# Tuning a nanobody against a bacterial nucleotidyltransferase domain

The starting design is a nanobody that sits across a helix and neighbouring strands of a bacterial nucleotidyltransferase domain-containing protein.

Target sequence: MVENQTGQPDQAEPRRYDALAAAEHIPEMVDRIVAAFDPAKIILFGSHARGDAHRWSDVDLLVVFDEAVDIREMTVAIRRVLRDIPAPKDIVVTDTAHLAEHGREIGTVFRPALRTGRVLYERT

Starting nanobody: QVQLQESGGGLVQAGGSLRLSCAASGNIRSLKLMGWYRQAPGKEREFVAAIFGDTFAIYADSVKGRFTISRDNAKNTVYLQMNSLKPEDTAVYYCASPGLGYWGQGTQVTVSS

The two are predicted to dock like this:
Amino acid sequence: MVENQTGQPDQAEPRRYDALAAAEHIPEMVDRIVAAFDPAKIILFGSHARGDAHRWSDVDLLVVFDEAVDIREMTVAIRRVLRDIPAPKDIVVTDTAHLAEHGREIGTVFRPALRTGRVLYERT
Amino acid sequence: QVQLQESGGGLVQAGGSLRLSCAASGNIRSLKLMGWYRQAPGKEREFVAAIFGDTFAIYADSVKGRFTISRDNAKNTVYLQMNSLKPEDTAVYYCASPGLGYWGQGTQVTVSS
């Protein structure tokens, strides 16, 4: 584990993120993304999905759309909707076809997300 | 299209326990996220606990170790087991599937000191 601060134990005043663990905000993140963008699926991956997250760990979300989207513009739009949520975030956007074609590729975020991720939302 | 109905609230002494239930009806097969929220008089609604699918649960810090969320898919019901209750837990408790926009009517929990 990386130390919080070199040479200074600051145990008297909890940091804002420490007091409101990042994981507590996941339901709100999911709600906002679904309401604003209507994705096909949202998958939690990374340390929060594995259960080994530190308090500072990003909430890693894979957001999957039915149709191809401008990935860069959609990622920015999602981050804007979430920006006042006080938790660190890593948002990855894809679509169903891209995930089907590349989801098993070693070295991508998609493979671990599909193998060990947790589906937080799926449209039916 | 989905209706959520809470039950199990009531009056209990501090240190006591209650089990809330949230029965879902209607077109429920897509309900992946279920959660509990609460609102005390004069305060904003706050997150209590959520369950994603069957086994992945997230809790507010104020209730960790005291409350447990669980799900019985055969009964289409989500539960909130509330132990070691404190007066600060007094609120109307709402069951919700927030990603789909479904909210229950609420059930009152009152914890007397």

Every structure and every effect on binding described here is computed, not measured in an experiment. Residues are numbered sequentially along each chain, not by an antibody scheme.

The binder's second recognition loop, CDR2, supplies much of the hydrophobic contact. Its Phe52 rests on the target's Ile26, Pro27 and Leu120, its Phe56 on Leu44, Arg118 and Leu120, and its Ile58 on Ala23 and Ile26. Leu33 in CDR1 meets target Val30, while framework Phe47 covers target Glu24 and Pro27.

Polar contacts complete the site. In CDR3, Pro98 leans on target Asp31 and the Gly99 backbone hydrogen-bonds to it. Framework Asp61 makes a backbone hydrogen bond to target Glu24, although this brings like charges close together. Each variant is made from the baseline, the best design so far, and compared with it.

## 1. I28S

Replacing Ile28 in CDR1 with serine leaves predicted binding about the same. The pose shifts, but neither side chain keeps a steady contact with the target, which may be why trading a hydrophobic group for a small polar one matters so little. The starting design remains the baseline.

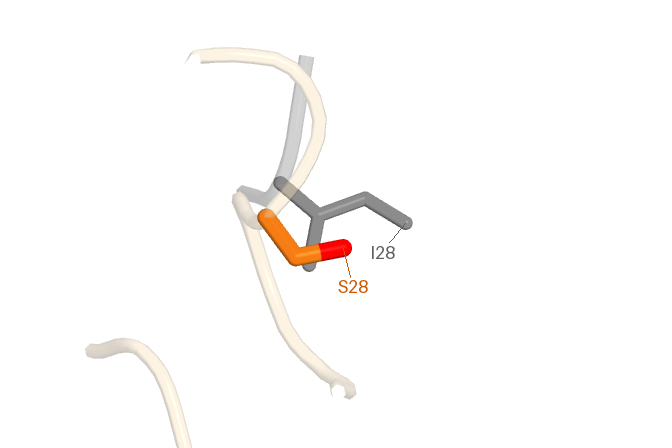
I28S, with the old binder laid onto the new pose, the old side chain gray and the new one orange; target residues, blue in these close-ups, are too distant to appear here. Dashes in these pictures mark polar contacts in a single prediction; the text counts only contacts that most of the models share.

## 2. I58R

With arginine in place of Ile58 in CDR2, the nanobody is expected to be a much weaker binder. Isoleucine lies against the target's Ala23 and Ile26, whereas the variant cannot be placed reliably. A long, charged side chain probably suits this nonpolar stretch of helix poorly, and Ile58 stays.

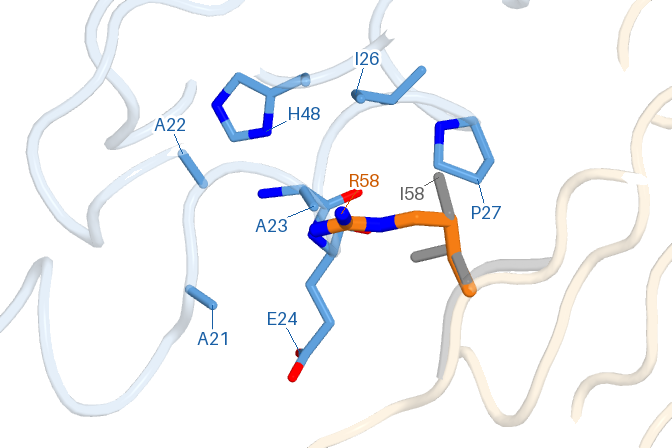
I58R laid onto the earlier design's pose, near target Ala23, Glu24, Ile26 and Pro27.

## 3. K32Q+G53I+D54S

This variant combines K32Q in CDR1 with G53I and D54S in CDR2, and the modelled interface improves. Before, Lys32 only grazes the target's Leu120 and Glu122, and Gly53 and Asp54 make no lasting contact. Now the pose shifts, and Gln32 lies against target Tyr121 and hydrogen-bonds to the backbone of Glu122. Ile53 brushes the target strand from Val119 to Tyr121, while Ser54 rests on target Val119 and hydrogen-bonds to its backbone.

Neutral polar side chains are good partners for a strand's exposed backbone groups, which plausibly helps here, though no single substitution can take the credit. All three enter the baseline.

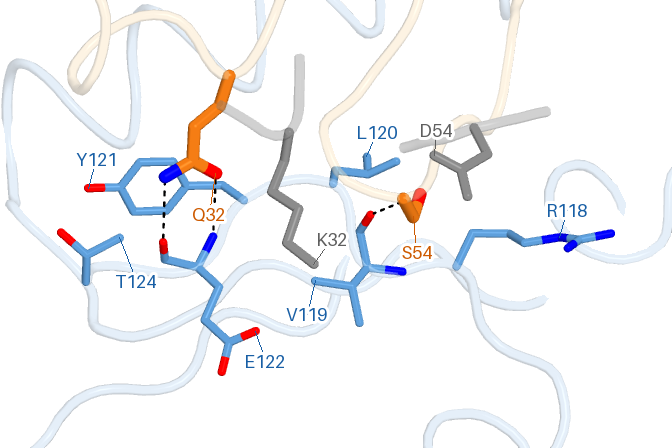
K32Q and D54S beside the target residues from Arg118 to Glu122.

## 4. A50I

Enlarging Ala50 in CDR2 to isoleucine brings a large predicted loss. In the baseline, alanine's methyl group sits against target Pro27; with isoleucine, no convincing binding arrangement emerges. There may simply be no room for a branched side chain, so alanine is retained.

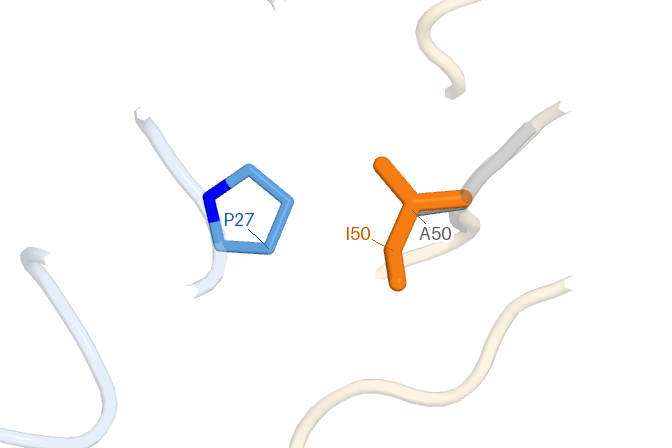
A50I next to target Pro27.

## 5. I53P

Proline at position 53 of CDR2 is predicted to weaken binding. Isoleucine's light touch along the strand gives way to proline packing against target Leu120, which binder Phe56 now also reaches. These added contacts do not explain the loss, though proline's restricted backbone may distort the loop. The baseline keeps Ile53.

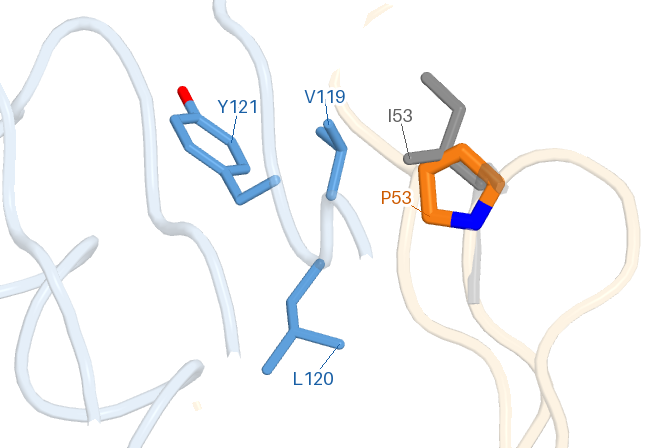
I53P with target Val119, Leu120 and Tyr121.

## 6. R29Y+S54R+F56L

Together, R29Y in CDR1 and S54R and F56L in CDR2 give a design predicted to bind far worse. Its position on the target is uncertain, so only the old contacts offer clues. Arg29 has no steady partner, but Ser54 bonds to the backbone of target Val119 and Phe56 covers target Leu44 and Arg118. Losing the hydroxyl, the ring or both could be responsible, and none of the substitutions is kept.

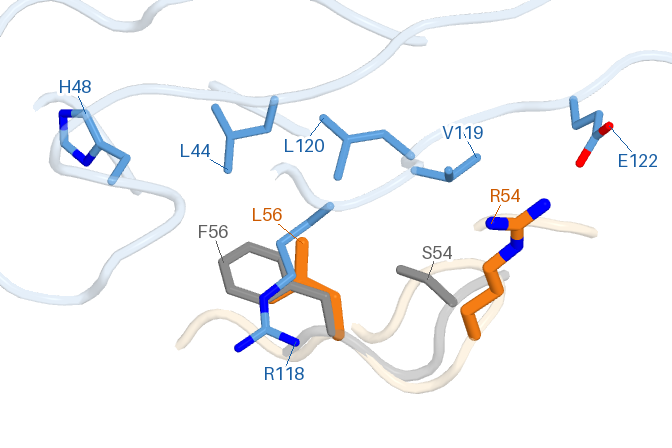
F56L and S54R laid onto the earlier design's pose, near target Leu44, Arg118 and Val119.

## 7. Q32I

When Gln32 in CDR1 becomes isoleucine, the modelled interface deteriorates sharply, leaving no dependable pose. Glutamine can both lie against target Tyr121 and offer its amide to the backbone of Glu122. Isoleucine is shorter and its side chain cannot hydrogen-bond, which suggests that reach and polarity matter here. Gln32 stays.

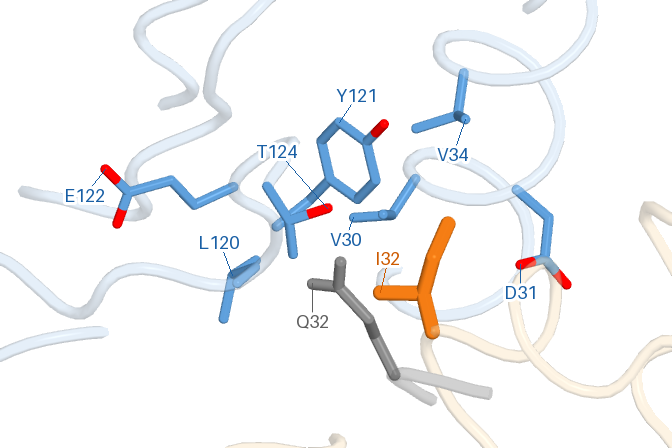
Q32I among target residues including Leu120, Tyr121 and Glu122.

## 8. I53F

Phenylalanine in place of binder Ile53 is predicted to weaken binding greatly. The ring only skims target Leu120 and Glu122, where isoleucine skims Val119 to Tyr121, and binder Phe56 gains contact with Leu120. The extra bulk apparently finds no pocket, but the contacts leave the size of the loss unexplained. The variant is dropped.

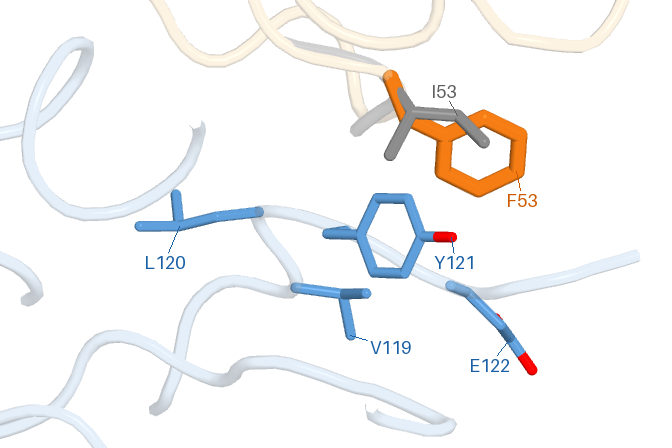
I53F alongside target Val119, Leu120, Tyr121 and Glu122.

## 9. S54G+F56L+P98D

Combining S54G and F56L in CDR2 with P98D in CDR3 produces a large predicted loss, and the nanobody has no clear placement. Glycine removes the serine side chain at target Val119, and leucine replaces the ring over target Leu44 and Arg118. Aspartate adds a negative charge where Pro98 lightly touches the target's acidic Asp31. Any of these could contribute, and the baseline is unchanged.

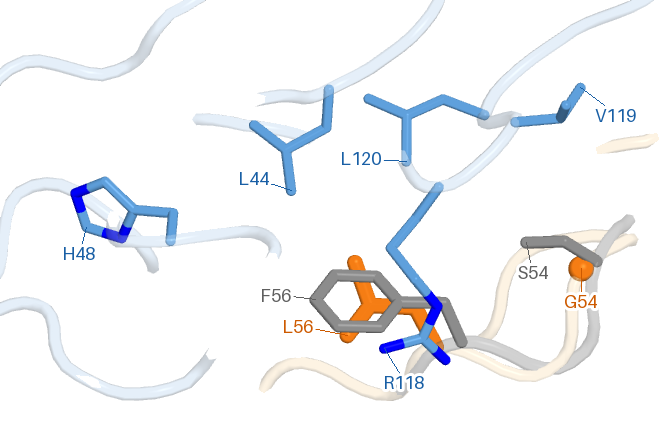
F56L and S54G with target Leu44, His48, Arg118, Val119 and Leu120.

## 10. M34V+P98I+L100R

A variant carrying M34V in CDR1 plus P98I and L100R in CDR3 is expected to be a weaker binder. Position 34 has no stable target contact either way. Ile98 meets target Pro27 instead of grazing Asp31 as proline does, and Arg100 just reaches Asp31, where leucine had no partner.

These contacts look reasonable and do not account for the result; altered packing within the nanobody is one possibility. All three substitutions are set aside.

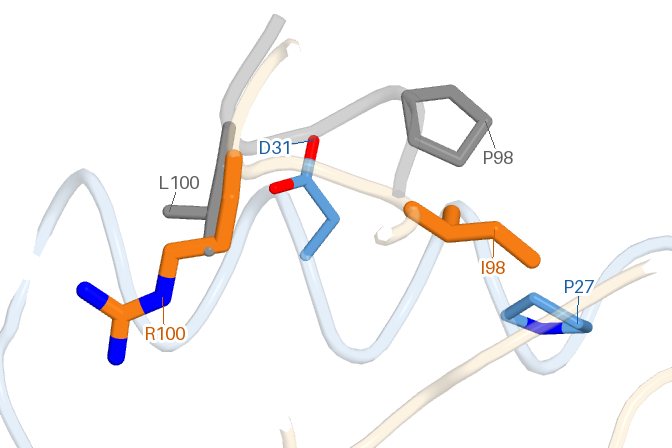
P98I and L100R near target Pro27 and Asp31.

## 11. I53L

Swapping binder Ile53 for its isomer leucine gives a predicted loss. Leucine settles on target Val119 rather than brushing along the strand, and binder Phe56 again picks up target Leu120. Since proline, phenylalanine and leucine all fall short, isoleucine's particular shape, branched close to the backbone, may matter more than hydrophobicity alone. It remains in the baseline.

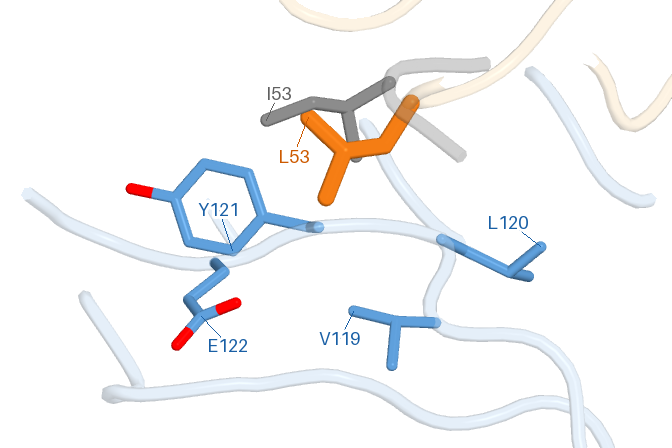
I53L beside the target residues from Val119 to Glu122.

## 12. F56K

With lysine replacing Phe56 in CDR2, the design is predicted to bind much worse. No trustworthy complex emerges. Phenylalanine offers a flat, nonpolar face to target Leu44 and Arg118, while lysine would remove that face and put a positive charge near the arginine. Both effects are probably unfavorable, and Phe56 is retained.

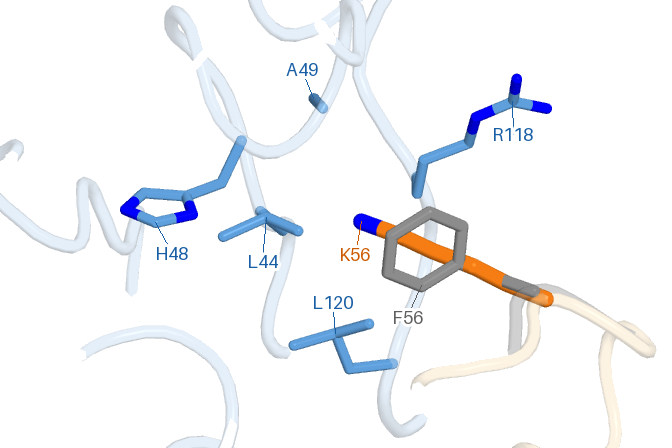
F56K laid onto the earlier design's pose, near target Leu44, Arg118 and Leu120.

## 13. S54M

The modelled interface deteriorates when Ser54 in CDR2 becomes methionine. Serine's packing and hydrogen bond with target Val119 disappear, and methionine finds no steady replacement. Binder Ile53 gains packing on target Leu120 and Tyr121, and Phe56 on Leu120, without making up the difference. This points to a role for the small hydroxyl side chain, which stays.

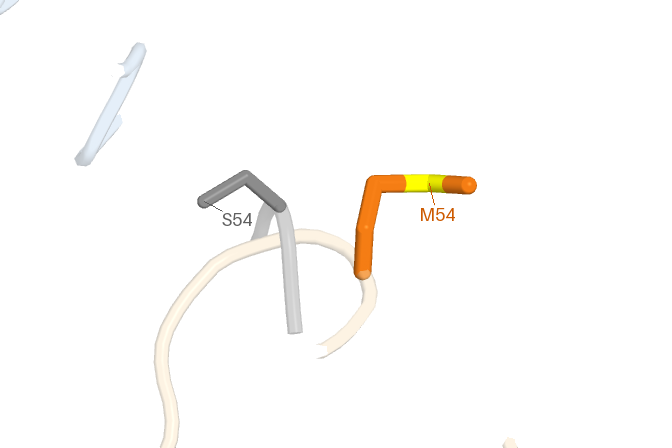
S54M with the old binder laid onto the new pose and no target residue near enough to draw.

## 14. T55D

Changing Thr55 in CDR2 to aspartate is predicted to strengthen binding greatly. Neither residue holds a steady contact with the target, though neighbouring Ile53 now packs against target Leu120. That contact also appears with S54M, so it is hardly a full explanation. Aspartate might favor a useful turn in the loop or improve longer-range electrostatics. T55D joins the baseline.

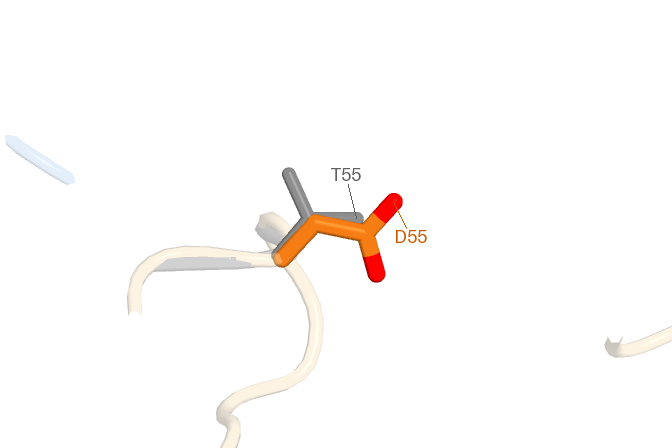
T55D with the old binder laid onto the new pose and no target residue in drawing range.

## 15. I58V

Trimming Ile58 in CDR2 to valine yields a predicted gain. Isoleucine by now rests on target Ala23 and Pro27, and valine keeps those contacts while binder Phe52 extends its packing to target Val30. Unlike arginine, valine preserves the nonpolar character, and its smaller size may let the nearby ring settle against the helix. Val58 is carried forward.

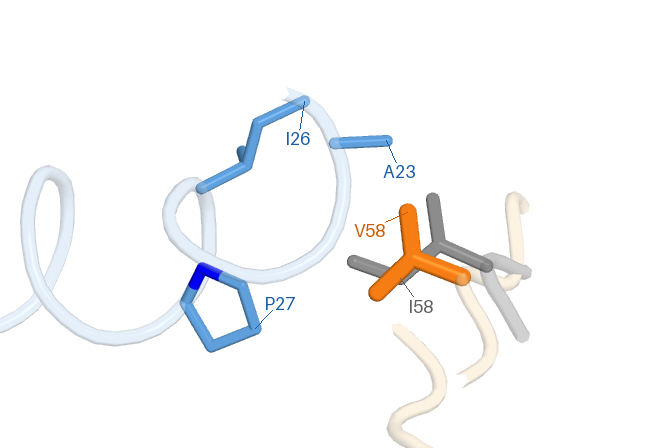
I58V with target Ala23, Ile26 and Pro27.

## 16. L33T

Threonine at position 33 of CDR1 gives a design expected to be a far weaker binder. Like leucine, it touches target Pro27, but its neighbours change: binder Phe47 loses Pro27 and Phe52 loses Val30, although Ile53 gains target Tyr121. The longer, nonpolar leucine seems to support the aromatic cluster on the helix, and it is kept.

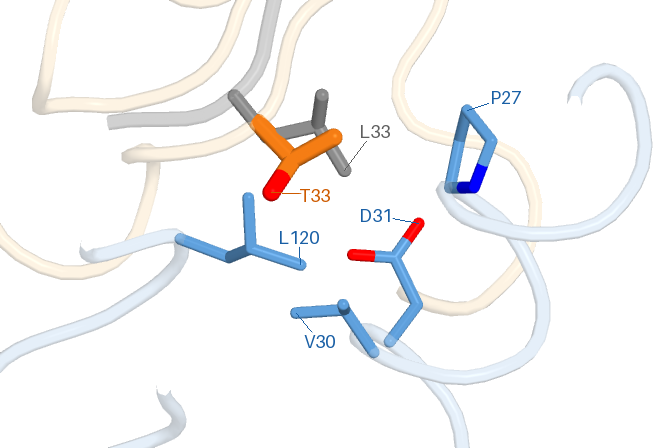
L33T with target Pro27, Val30, Asp31 and Leu120.

## 17. F52M

Exchanging Phe52 in CDR2 for methionine causes a steep predicted loss. Methionine still meets target Ile26, Pro27 and Leu120 but misses Val30. New contacts from binder Leu33 to Val30 and Phe56 to Leu120 do not compensate. A thin, flexible chain probably fills the space between helix and strand less well than a broad ring, so Phe52 stays.

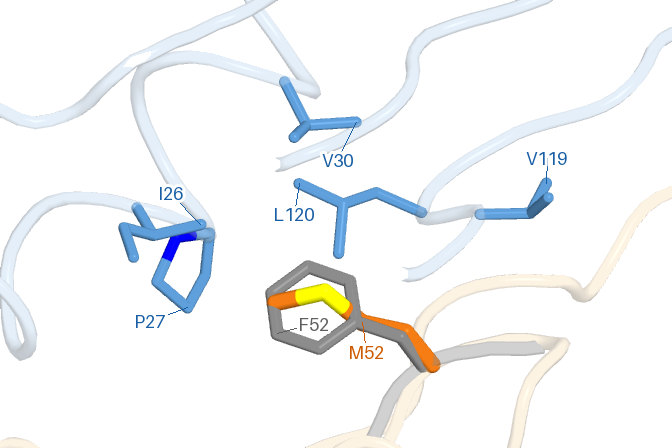
F52M among target Ile26, Pro27, Val30, Val119 and Leu120.

## 18. G99S

The nanobody is predicted to bind worse with serine in place of Gly99 in CDR3. Glycine hydrogen-bonds to target Asp31 through its backbone, and serine both hydrogen-bonds to and packs against the same residue. The contacts give no clear reason for the loss, but the loop may need glycine's backbone freedom. The substitution is not adopted.

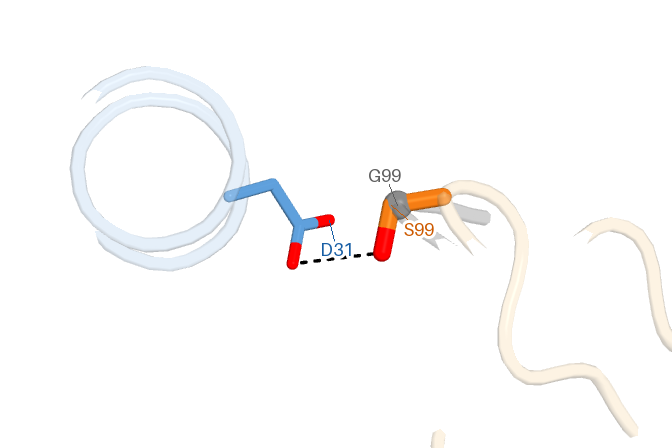
G99S next to target Asp31.

## 19. F52E

Putting glutamate in place of binder Phe52 is predicted to weaken binding severely, and the variant finds no well-defined position. The ring normally lies among target Ile26, Pro27, Val30 and Leu120. Burying a carboxylate there would likely strip away its water without supplying a compensating partner. The baseline keeps phenylalanine.

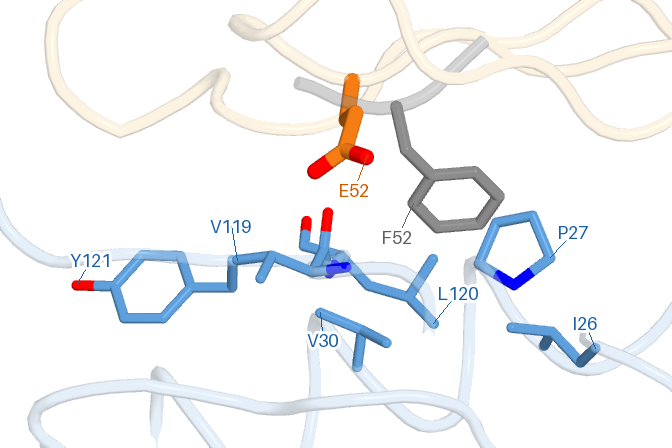
F52E with target residues including Ile26, Pro27, Val30 and Leu120.

## The resulting design

The best design overall is variant 15, which carries K32Q+G53I+D54S+T55D+I58V. It is predicted to bind far better than the starting nanobody, and its interface is modelled with confidence. In this complex, binder Ser54 also makes a backbone hydrogen bond to target Arg118, and binder Asp61 forms a salt bridge with target Arg55 while remaining close to Glu24.

Final sequence: QVQLQESGGGLVQAGGSLRLSCAASGNIRSLQLMGWYRQAPGKEREFVAAIFISDFAVYADSVKGRFTISRDNAKNTVYLQMNSLKPEDTAVYYCASPGLGYWGQGTQVTVSS

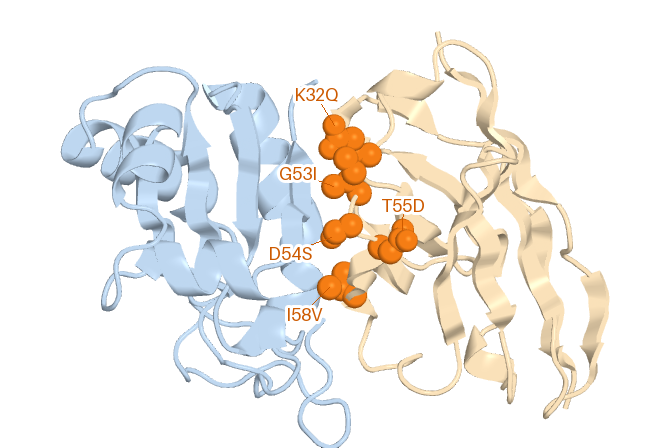
The whole final complex, with the target pale blue, the binder pale orange and side chains that differ from the start as orange spheres.

## What this target wants from a binder

The predictions favor a closely fitted nonpolar surface around the target's Pro27. On the binder, that means an aromatic Phe52 bridging to target Leu120, supported by Leu33 and Phe47, with a small alanine at 50 and a compact valine at 58. Another ring, Phe56, covers target Leu44 and Arg118.

Along the target strand from Arg118 to Glu122, they favor neutral hydrogen-bonding side chains at binder positions 32 and 54, here glutamine and serine, with isoleucine at 53. Aspartate is preferred to threonine at 55 despite having no steady target contact, and glycine to serine at 99, opposite target Asp31.

The modelled results argue against charge at binder positions 52, 56 and 58, extra bulk at 50 and 54, a hydrophobic replacement at 32 and a short polar residue at 33. They also caution against chasing contacts for their own sake, since several variants add packing and are still predicted to bind worse.